The target is a gamma-glutamylcyclotransferase from Bacteroidota: MNSPGVHKLFVYGSLRSGFKSHAYEYISRFFSFVGDAKVNGKLFDLGTYPAGVPSDDENYIIGELYTIKNEPEFAWAIGQLDDYEGVAVESDEVQLYQRGLVDVIINDTKTAAWIYWYMGSVEGKPLIQSGDMIEYLQQKNNPSATSAQ

The starting design is a 63-residue minibinder: MSPRTRELLAILKIEEKELKALLRVFRKLRHQGADPGAIDAAYIAVQESQHRVHKVERALAAQ

Co-folded model of the target and the binder:
Amino acid sequence: MNSPGVHKLFVYGSLRSGFKSHAYEYISRFFSFVGDAKVNGKLFDLGTYPAGVPSDDENYIIGELYTIKNEPEFAWAIGQLDDYEGVAVESDEVQLYQRGLVDVIINDTKTAAWIYWYMGSVEGKPLIQSGDMIEYLQQKNNPSATSAQ
Amino acid sequence: MSPRTRELLAILKIEEKELKALLRVFRKLRHQGADPGAIDAAYIAVQESQHRVHKVERALAAQ
């Protein structure tokens, strides 16, 4: 299940600092921000939350890398996030996300971290070309003020 | 099994059932794209329930 010695977490959606959610407040209690980062993957707009999926293409998801403040607390901290993301759901529920390991690109180097991959269908959903949910939402909310990038 | 351990296991079962119910509510609201305030309130309830489960688990570990 968990890989020993991997206590880093990559977040790209509602757990990211720019969303200002109670879930982020919980992350900041247990994890320290390392830096802005990216992973190989595609990001889709599901309307109310983003769907990151793995990709072998030259597509990237933009996000934030975190590391655990106190290693003995990792199992508790990540378990709460697993609950939030719906990793281990009841048999009559649809699993929304699964936690996996990914190489995170930060400052032109690679490091291993946990990520939550979306497990549902992205058919017919808008691809976020930039891979950056925060930038995407800013453009979506203010289209006349922003040139396409 | 001691009477205290049996009591704690019964409490844990109750608290775990409550947590599962709260998680179902939270996940449904999040999936449906409910009002952000409602989603946050549901998540706070989940966090409080997670804390109660954790306290019982620690008490069991101390047995």

The site on the target combines ring-bearing side chains (His22, Tyr26, Tyr49, Trp76 and Tyr84) with an acidic stretch that runs from Asp83 and Glu85 in a helix to Glu90, Asp92 and Glu93 in a loop. The binder faces it with two helices. Each variant makes one swap in the binder and is compared with the parent, the best design up to that point. All structures and binding outcomes here are computed predictions, not measured results.

What does phenylalanine in place of Tyr43 do in the binder's second helix? It is expected to make little difference, so the parent stays. Either ring rests against the target's His22, Ala23 and Tyr84, which suggests that the hydroxyl adds little here.

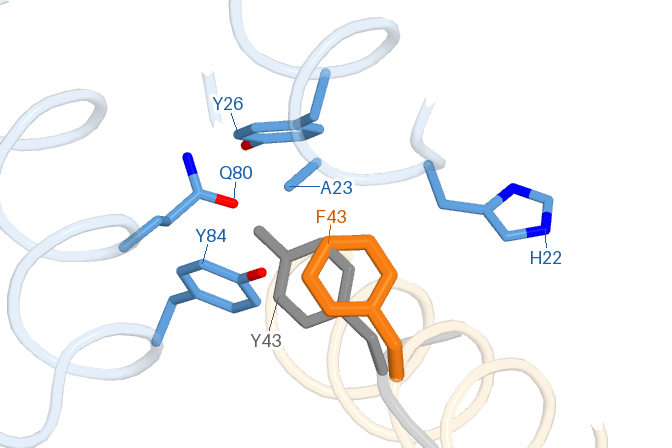
Phenylalanine (orange) in place of Tyr43 (gray), with target His22, Ala23, Tyr26, Gln80 and Tyr84 in blue. In every panel, a dashed line is a polar contact in that particular model; only those that persist from model to model count as bonds in the text.

How does phenylalanine in place of Leu23 fare in the first helix? This swap is expected to help, and the variant becomes the parent. Leucine touches only the target's Asp83, whereas the ring also reaches Gln80 and Tyr84, probably filling the space along that helix more fully. Nearby, binder Lys20 gains a salt bridge to target Asp83 and binder Arg27 a hydrogen bond to its backbone, though binder Arg30 loses its salt bridge to target Glu85.

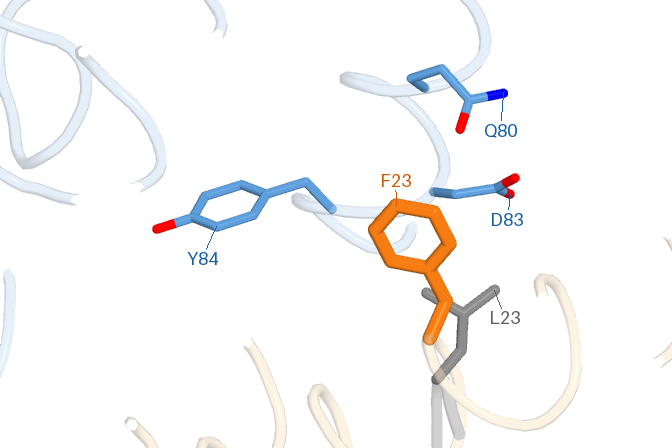
Phenylalanine in place of Leu23, beside target Gln80, Asp83 and Tyr84.

What about isoleucine in place of Phe23? It is expected to hurt badly, and phenylalanine stays. The binder can no longer be placed reliably on the target, so there are no new contacts to read. Isoleucine is smaller and branches next to the backbone, a shape that may be unable to cover target Gln80, Asp83 and Tyr84.

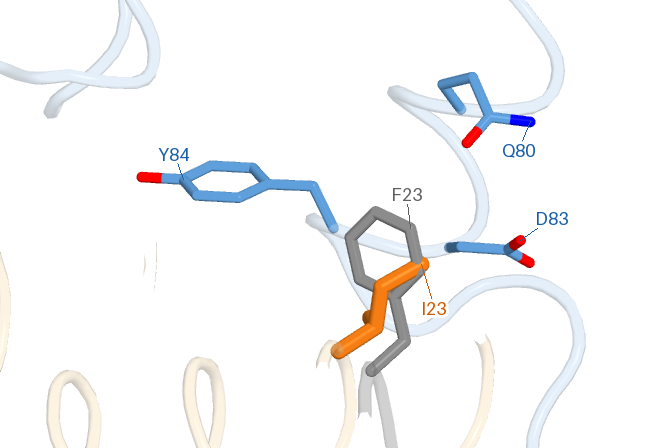
Isoleucine in place of Phe23, beside target Gln80, Asp83 and Tyr84.

Farther along the first helix, what follows from asparagine in place of Arg30? The swap is expected to hurt a great deal and is dropped. Arginine donates a hydrogen bond to the backbone of target Tyr84, while asparagine only grazes target Thr48. Although also a donor, asparagine seems too short to span the gap.

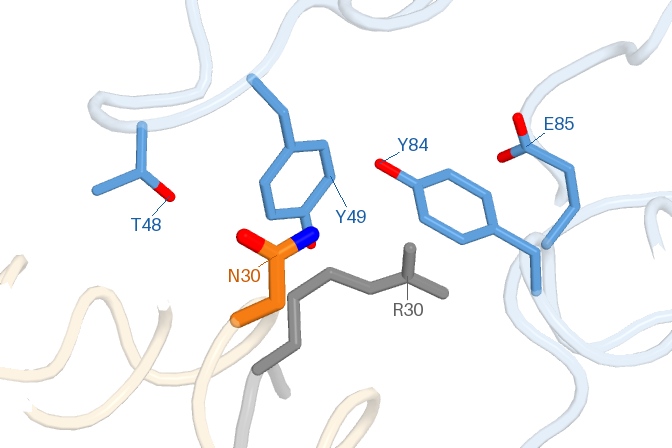
Asparagine in place of Arg30, with target Thr48, Tyr49, Tyr84 and Glu85.

And leucine in place of Arg30? This too is expected to hurt severely, leaving the parent unchanged. No dependable bound arrangement emerges. Leucine suits a helix, but its side chain cannot form a hydrogen bond, so losing the link to the target's Tyr84 backbone is a plausible cause.

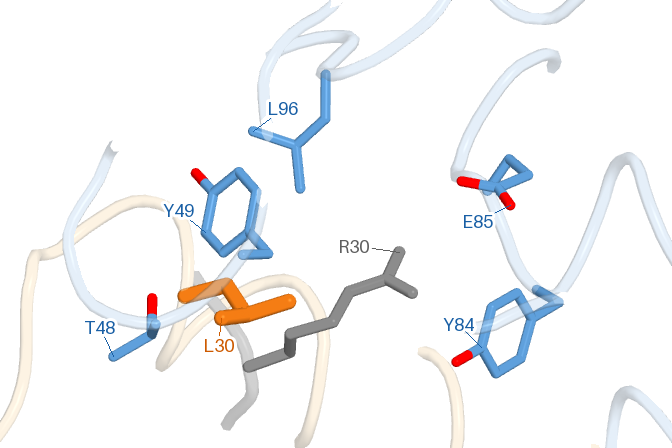
Leucine in place of Arg30, with target Thr48, Tyr49, Tyr84, Glu85 and Leu96.

One residue on, what is the effect of arginine in place of His31? Predicted binding is about the same, and the parent is kept. Histidine only brushes the target's Leu96, whereas arginine forms a salt bridge with target Glu93. Charge pairs on a surface often gain little over their interactions with water, which may be the case here.

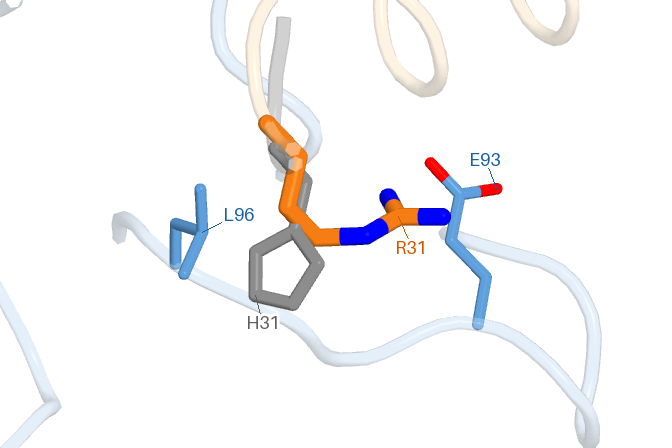
Arginine in place of His31, near target Glu93 and Leu96.

Does tyrosine in place of Gln47, in the second helix, change anything? No real change is expected, and the parent stands. Both side chains make only glancing contact with the target's His22, so the ring finds little to lie against. Added packing elsewhere, including binder Ile39 against target Thr48, brings no clear benefit.

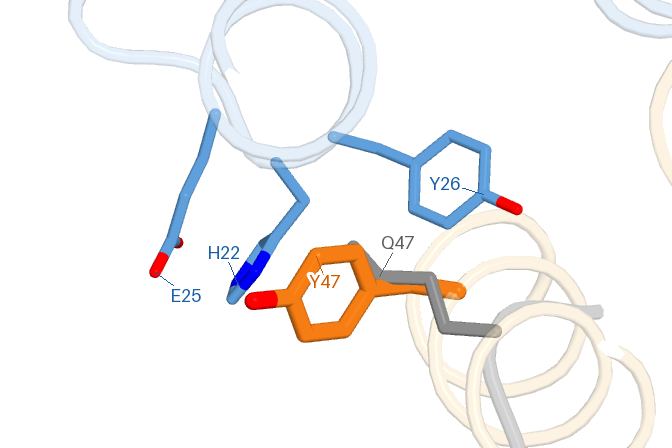
Tyrosine in place of Gln47, near target His22, Glu25 and Tyr26.

What happens with proline in place of Phe23? Proline is expected to hurt greatly and is not kept. The ring that lay across target Gln80, Asp83 and Tyr84 is gone, and the binder's position becomes uncertain. Proline also lacks the backbone NH needed for helical hydrogen bonding, so it may distort the first helix.

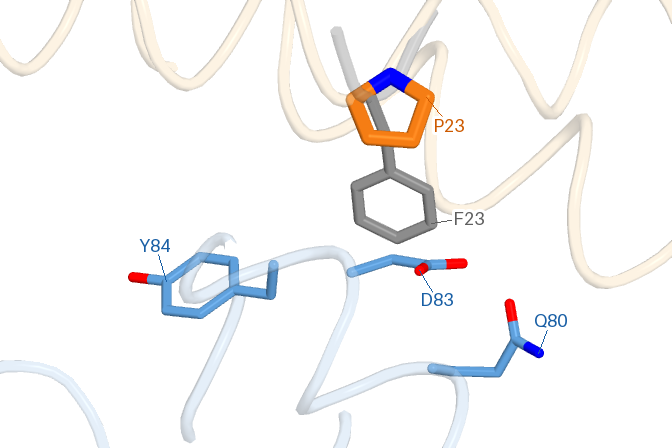
Proline in place of Phe23, with target Gln80, Asp83 and Tyr84.

How does the second helix take methionine in place of Gln50? The expected effect is roughly neutral, so glutamine remains. Its hydrogen bond to the target's Gln80 gives way to packing against target Tyr26, Trp76 and Gln80, and binder Gln47 gains a hydrogen bond to the backbone of target His22. The new contacts may simply offset the lost one.

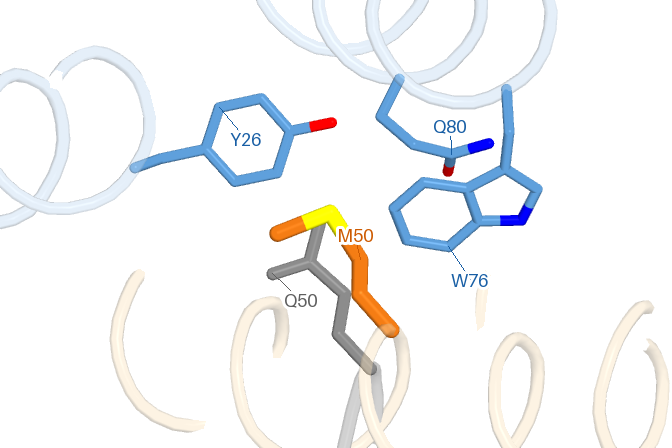
Methionine in place of Gln50, among target Tyr26, Trp76 and Gln80.

What of arginine in place of Gln50? It is expected to hurt sharply, and the parent is retained. Where glutamine bonds to target Gln80, this variant yields no trustworthy complex to inspect. Since two neutral side chains are accepted, arginine's charge or greater length may fit poorly near the target's Tyr26 and Trp76.

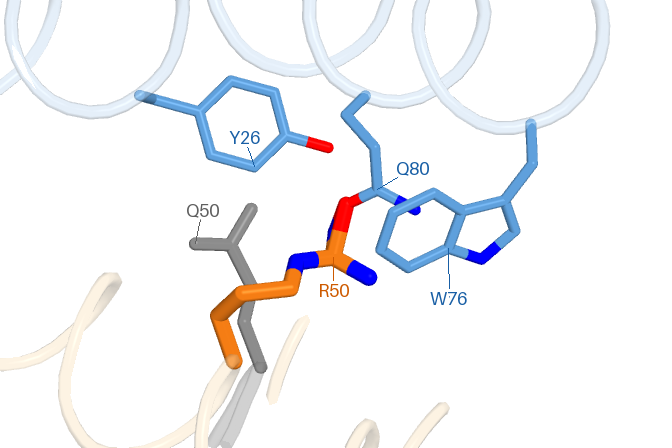
Arginine in place of Gln50, among target Tyr26, Trp76 and Gln80.

How does methionine in place of Tyr43 compare with the parent? The two are expected to bind about equally, and tyrosine stays. Methionine lies against the target's His22 and Tyr84, as the ring does. Taken with the phenylalanine variant, this suggests that position 43 needs nonpolar bulk but not necessarily a ring.

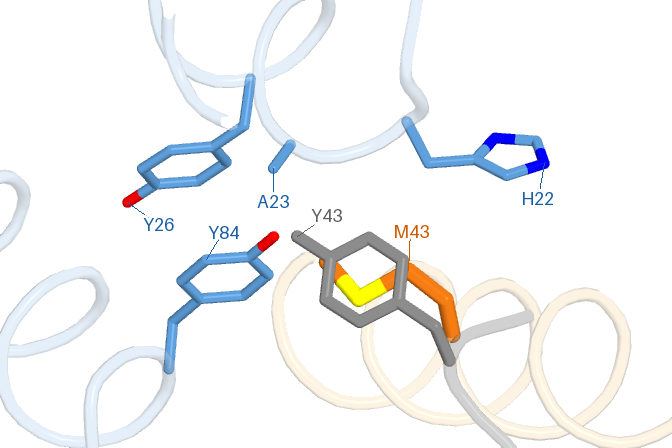
Methionine in place of Tyr43, with target His22, Ala23, Tyr26 and Tyr84.

Back in the first helix, what comes of histidine in place of Phe26? Histidine is expected to help, and it is carried forward. Both rings lean on the target's Tyr84, so that contact alone does not explain the gain. The smaller, more polar ring may let its neighbors settle: binder Arg24 now lies against target Glu93, binder Arg27 meets target Tyr84, and the backbone of binder His31 forms a hydrogen bond to target Thr48.

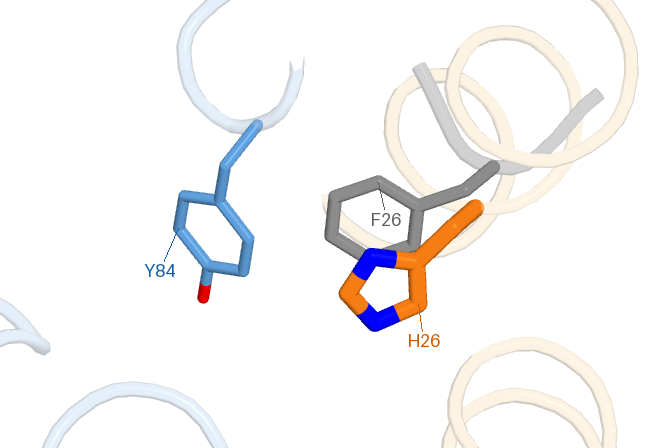
Histidine in place of Phe26, next to target Tyr84.

What does threonine in place of Asp40 do, early in the second helix? It is expected to neither help nor hurt, so aspartate stays. Threonine sits against the target's His22, which aspartate scarcely reaches in this parent. Neither the closer contact nor the loss of negative charge appears to count for much.

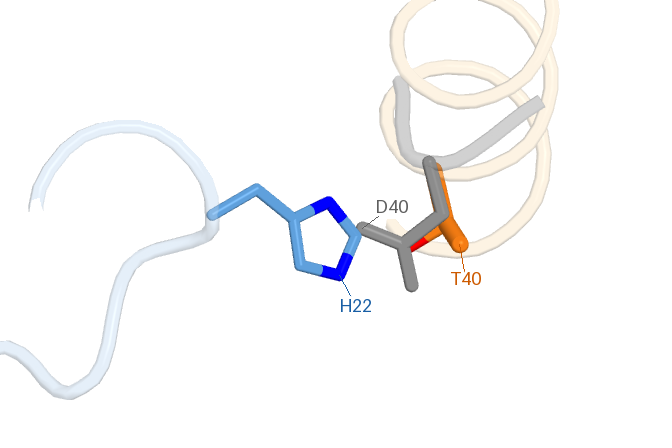
Threonine in place of Asp40, next to target His22.

How does the design respond to valine in place of Arg30? The swap is expected to hurt heavily and is set aside. Valine finds the target's Tyr49, but gives up both the packing against target Tyr84 and the hydrogen bond to its backbone. Binder His31 also loses its bond to target Thr48. A small nonpolar contact apparently cannot repay those losses.

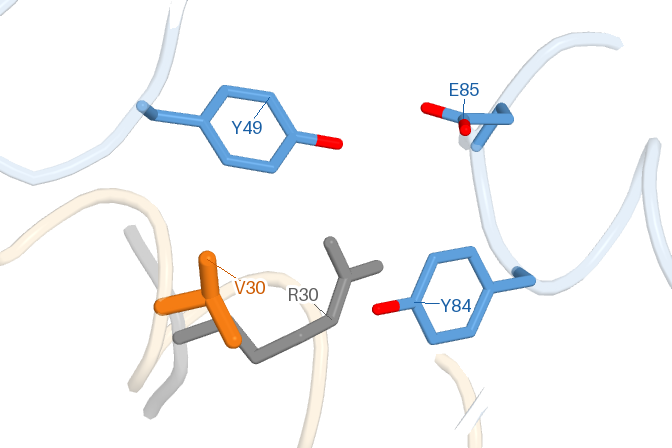
Valine in place of Arg30, with target Tyr49, Tyr84 and Glu85.

Toward the far end of the second helix, what about arginine in place of His54? This variant is expected to help binding and takes over as parent. Histidine has no consistent partner, while arginine rests on the target's Trp76, which binder Gln50 now also touches. A long side chain with a flat, positively charged tip suits tryptophan's electron-rich ring, a likely source of the gain.

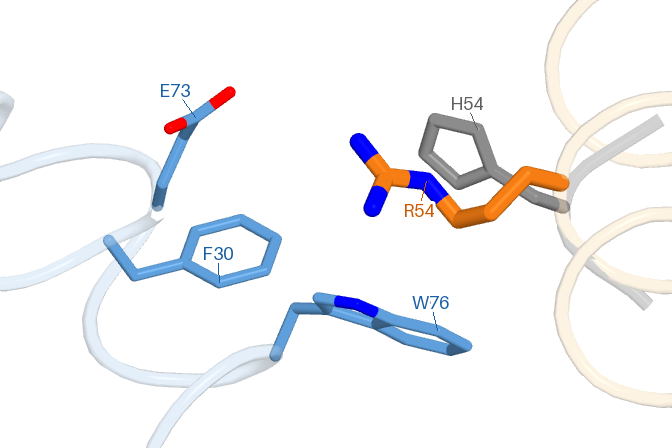
Arginine in place of His54, with target Phe30, Glu73 and Trp76.

What results from isoleucine in place of Arg30? It is expected to hurt by a wide margin, so arginine stays. Isoleucine only skims the target's Thr48 and Tyr84. The hydrogen bond to the Tyr84 backbone disappears, as does the one from binder His31 to target Thr48. As with the other swaps here, the likely problem is that the side chain does not combine reach with a hydrogen-bonding tip.

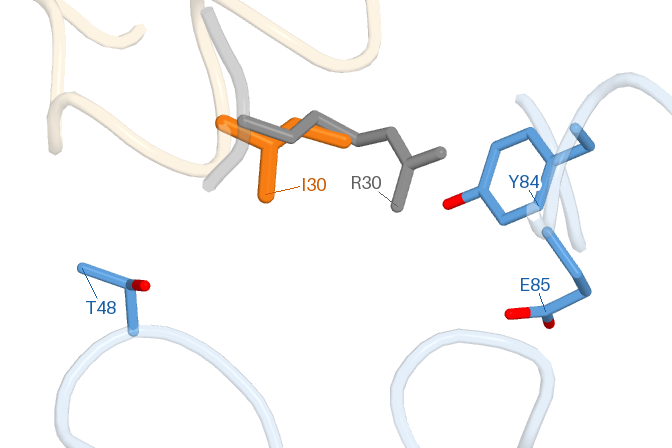
Isoleucine in place of Arg30, with target Thr48, Tyr84 and Glu85.

Does serine in place of Asp40 alter the picture? Expected binding hardly moves, and the parent is kept. Serine forms a hydrogen bond with the target's His22, where aspartate now simply rests against it. That bond may be worth little more than the bonds to water it replaces.

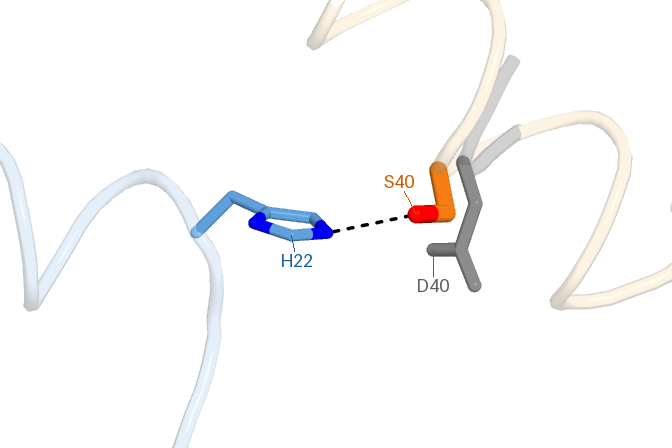
Serine in place of Asp40, next to target His22.

What is the effect of glutamate in place of Lys20, in the first helix? It is expected to hurt, and lysine is retained. Lysine forms a salt bridge with the target's Asp83. Glutamate loses that pairing and brings a negative charge close to target Glu90, probably turning attraction into repulsion.

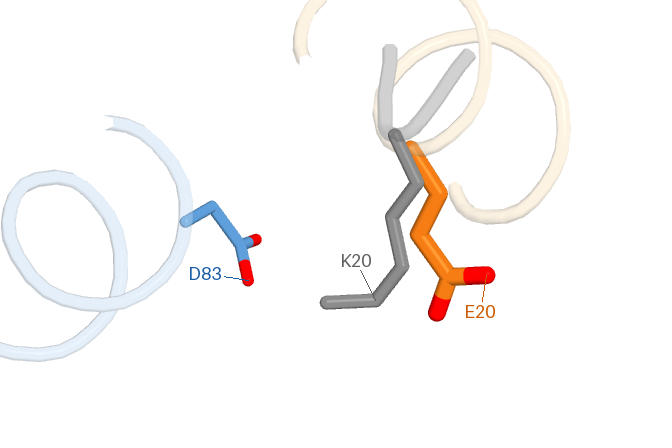
Glutamate in place of Lys20, near target Asp83.

The best design overall has phenylalanine in place of Leu23, histidine in place of Phe26 and arginine in place of His54. Its interface is modelled with confidence, and it is predicted to bind far better than the starting design.

Its sequence is: MSPRTRELLAILKIEEKELKALFRVHRKLRHQGADPGAIDAAYIAVQESQHRVRKVERALAAQ

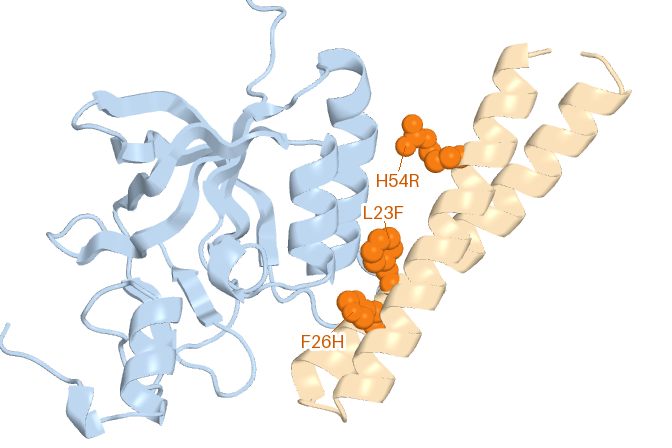
The whole final complex, with the target in pale blue, the binder in pale orange and the side chains that differ from the start as orange spheres.

The predictions favor a binder whose first helix gathers around the target's Asp83 and Tyr84. Binder position 23 does best with a broad aromatic ring, position 26 prefers histidine to phenylalanine, and position 30 calls for arginine, long enough to bond to the backbone of target Tyr84. Positive charge suits the acidic stretch, with binder Lys20 pairing with target Asp83, binder Arg24 with target Asp92 and Glu93, and binder Arg27 with target Glu93.

On the second helix, the predictions favor arginine at 54 against target Trp76, a neutral side chain at 50, and a bulky, largely nonpolar one at 43 against target His22 and Tyr84. Binder positions 31, 40 and 47 accept the swaps tried without clear gain. The choices to avoid are isoleucine or proline at 23, shorter side chains at 30, arginine at 50 and a negative charge at 20.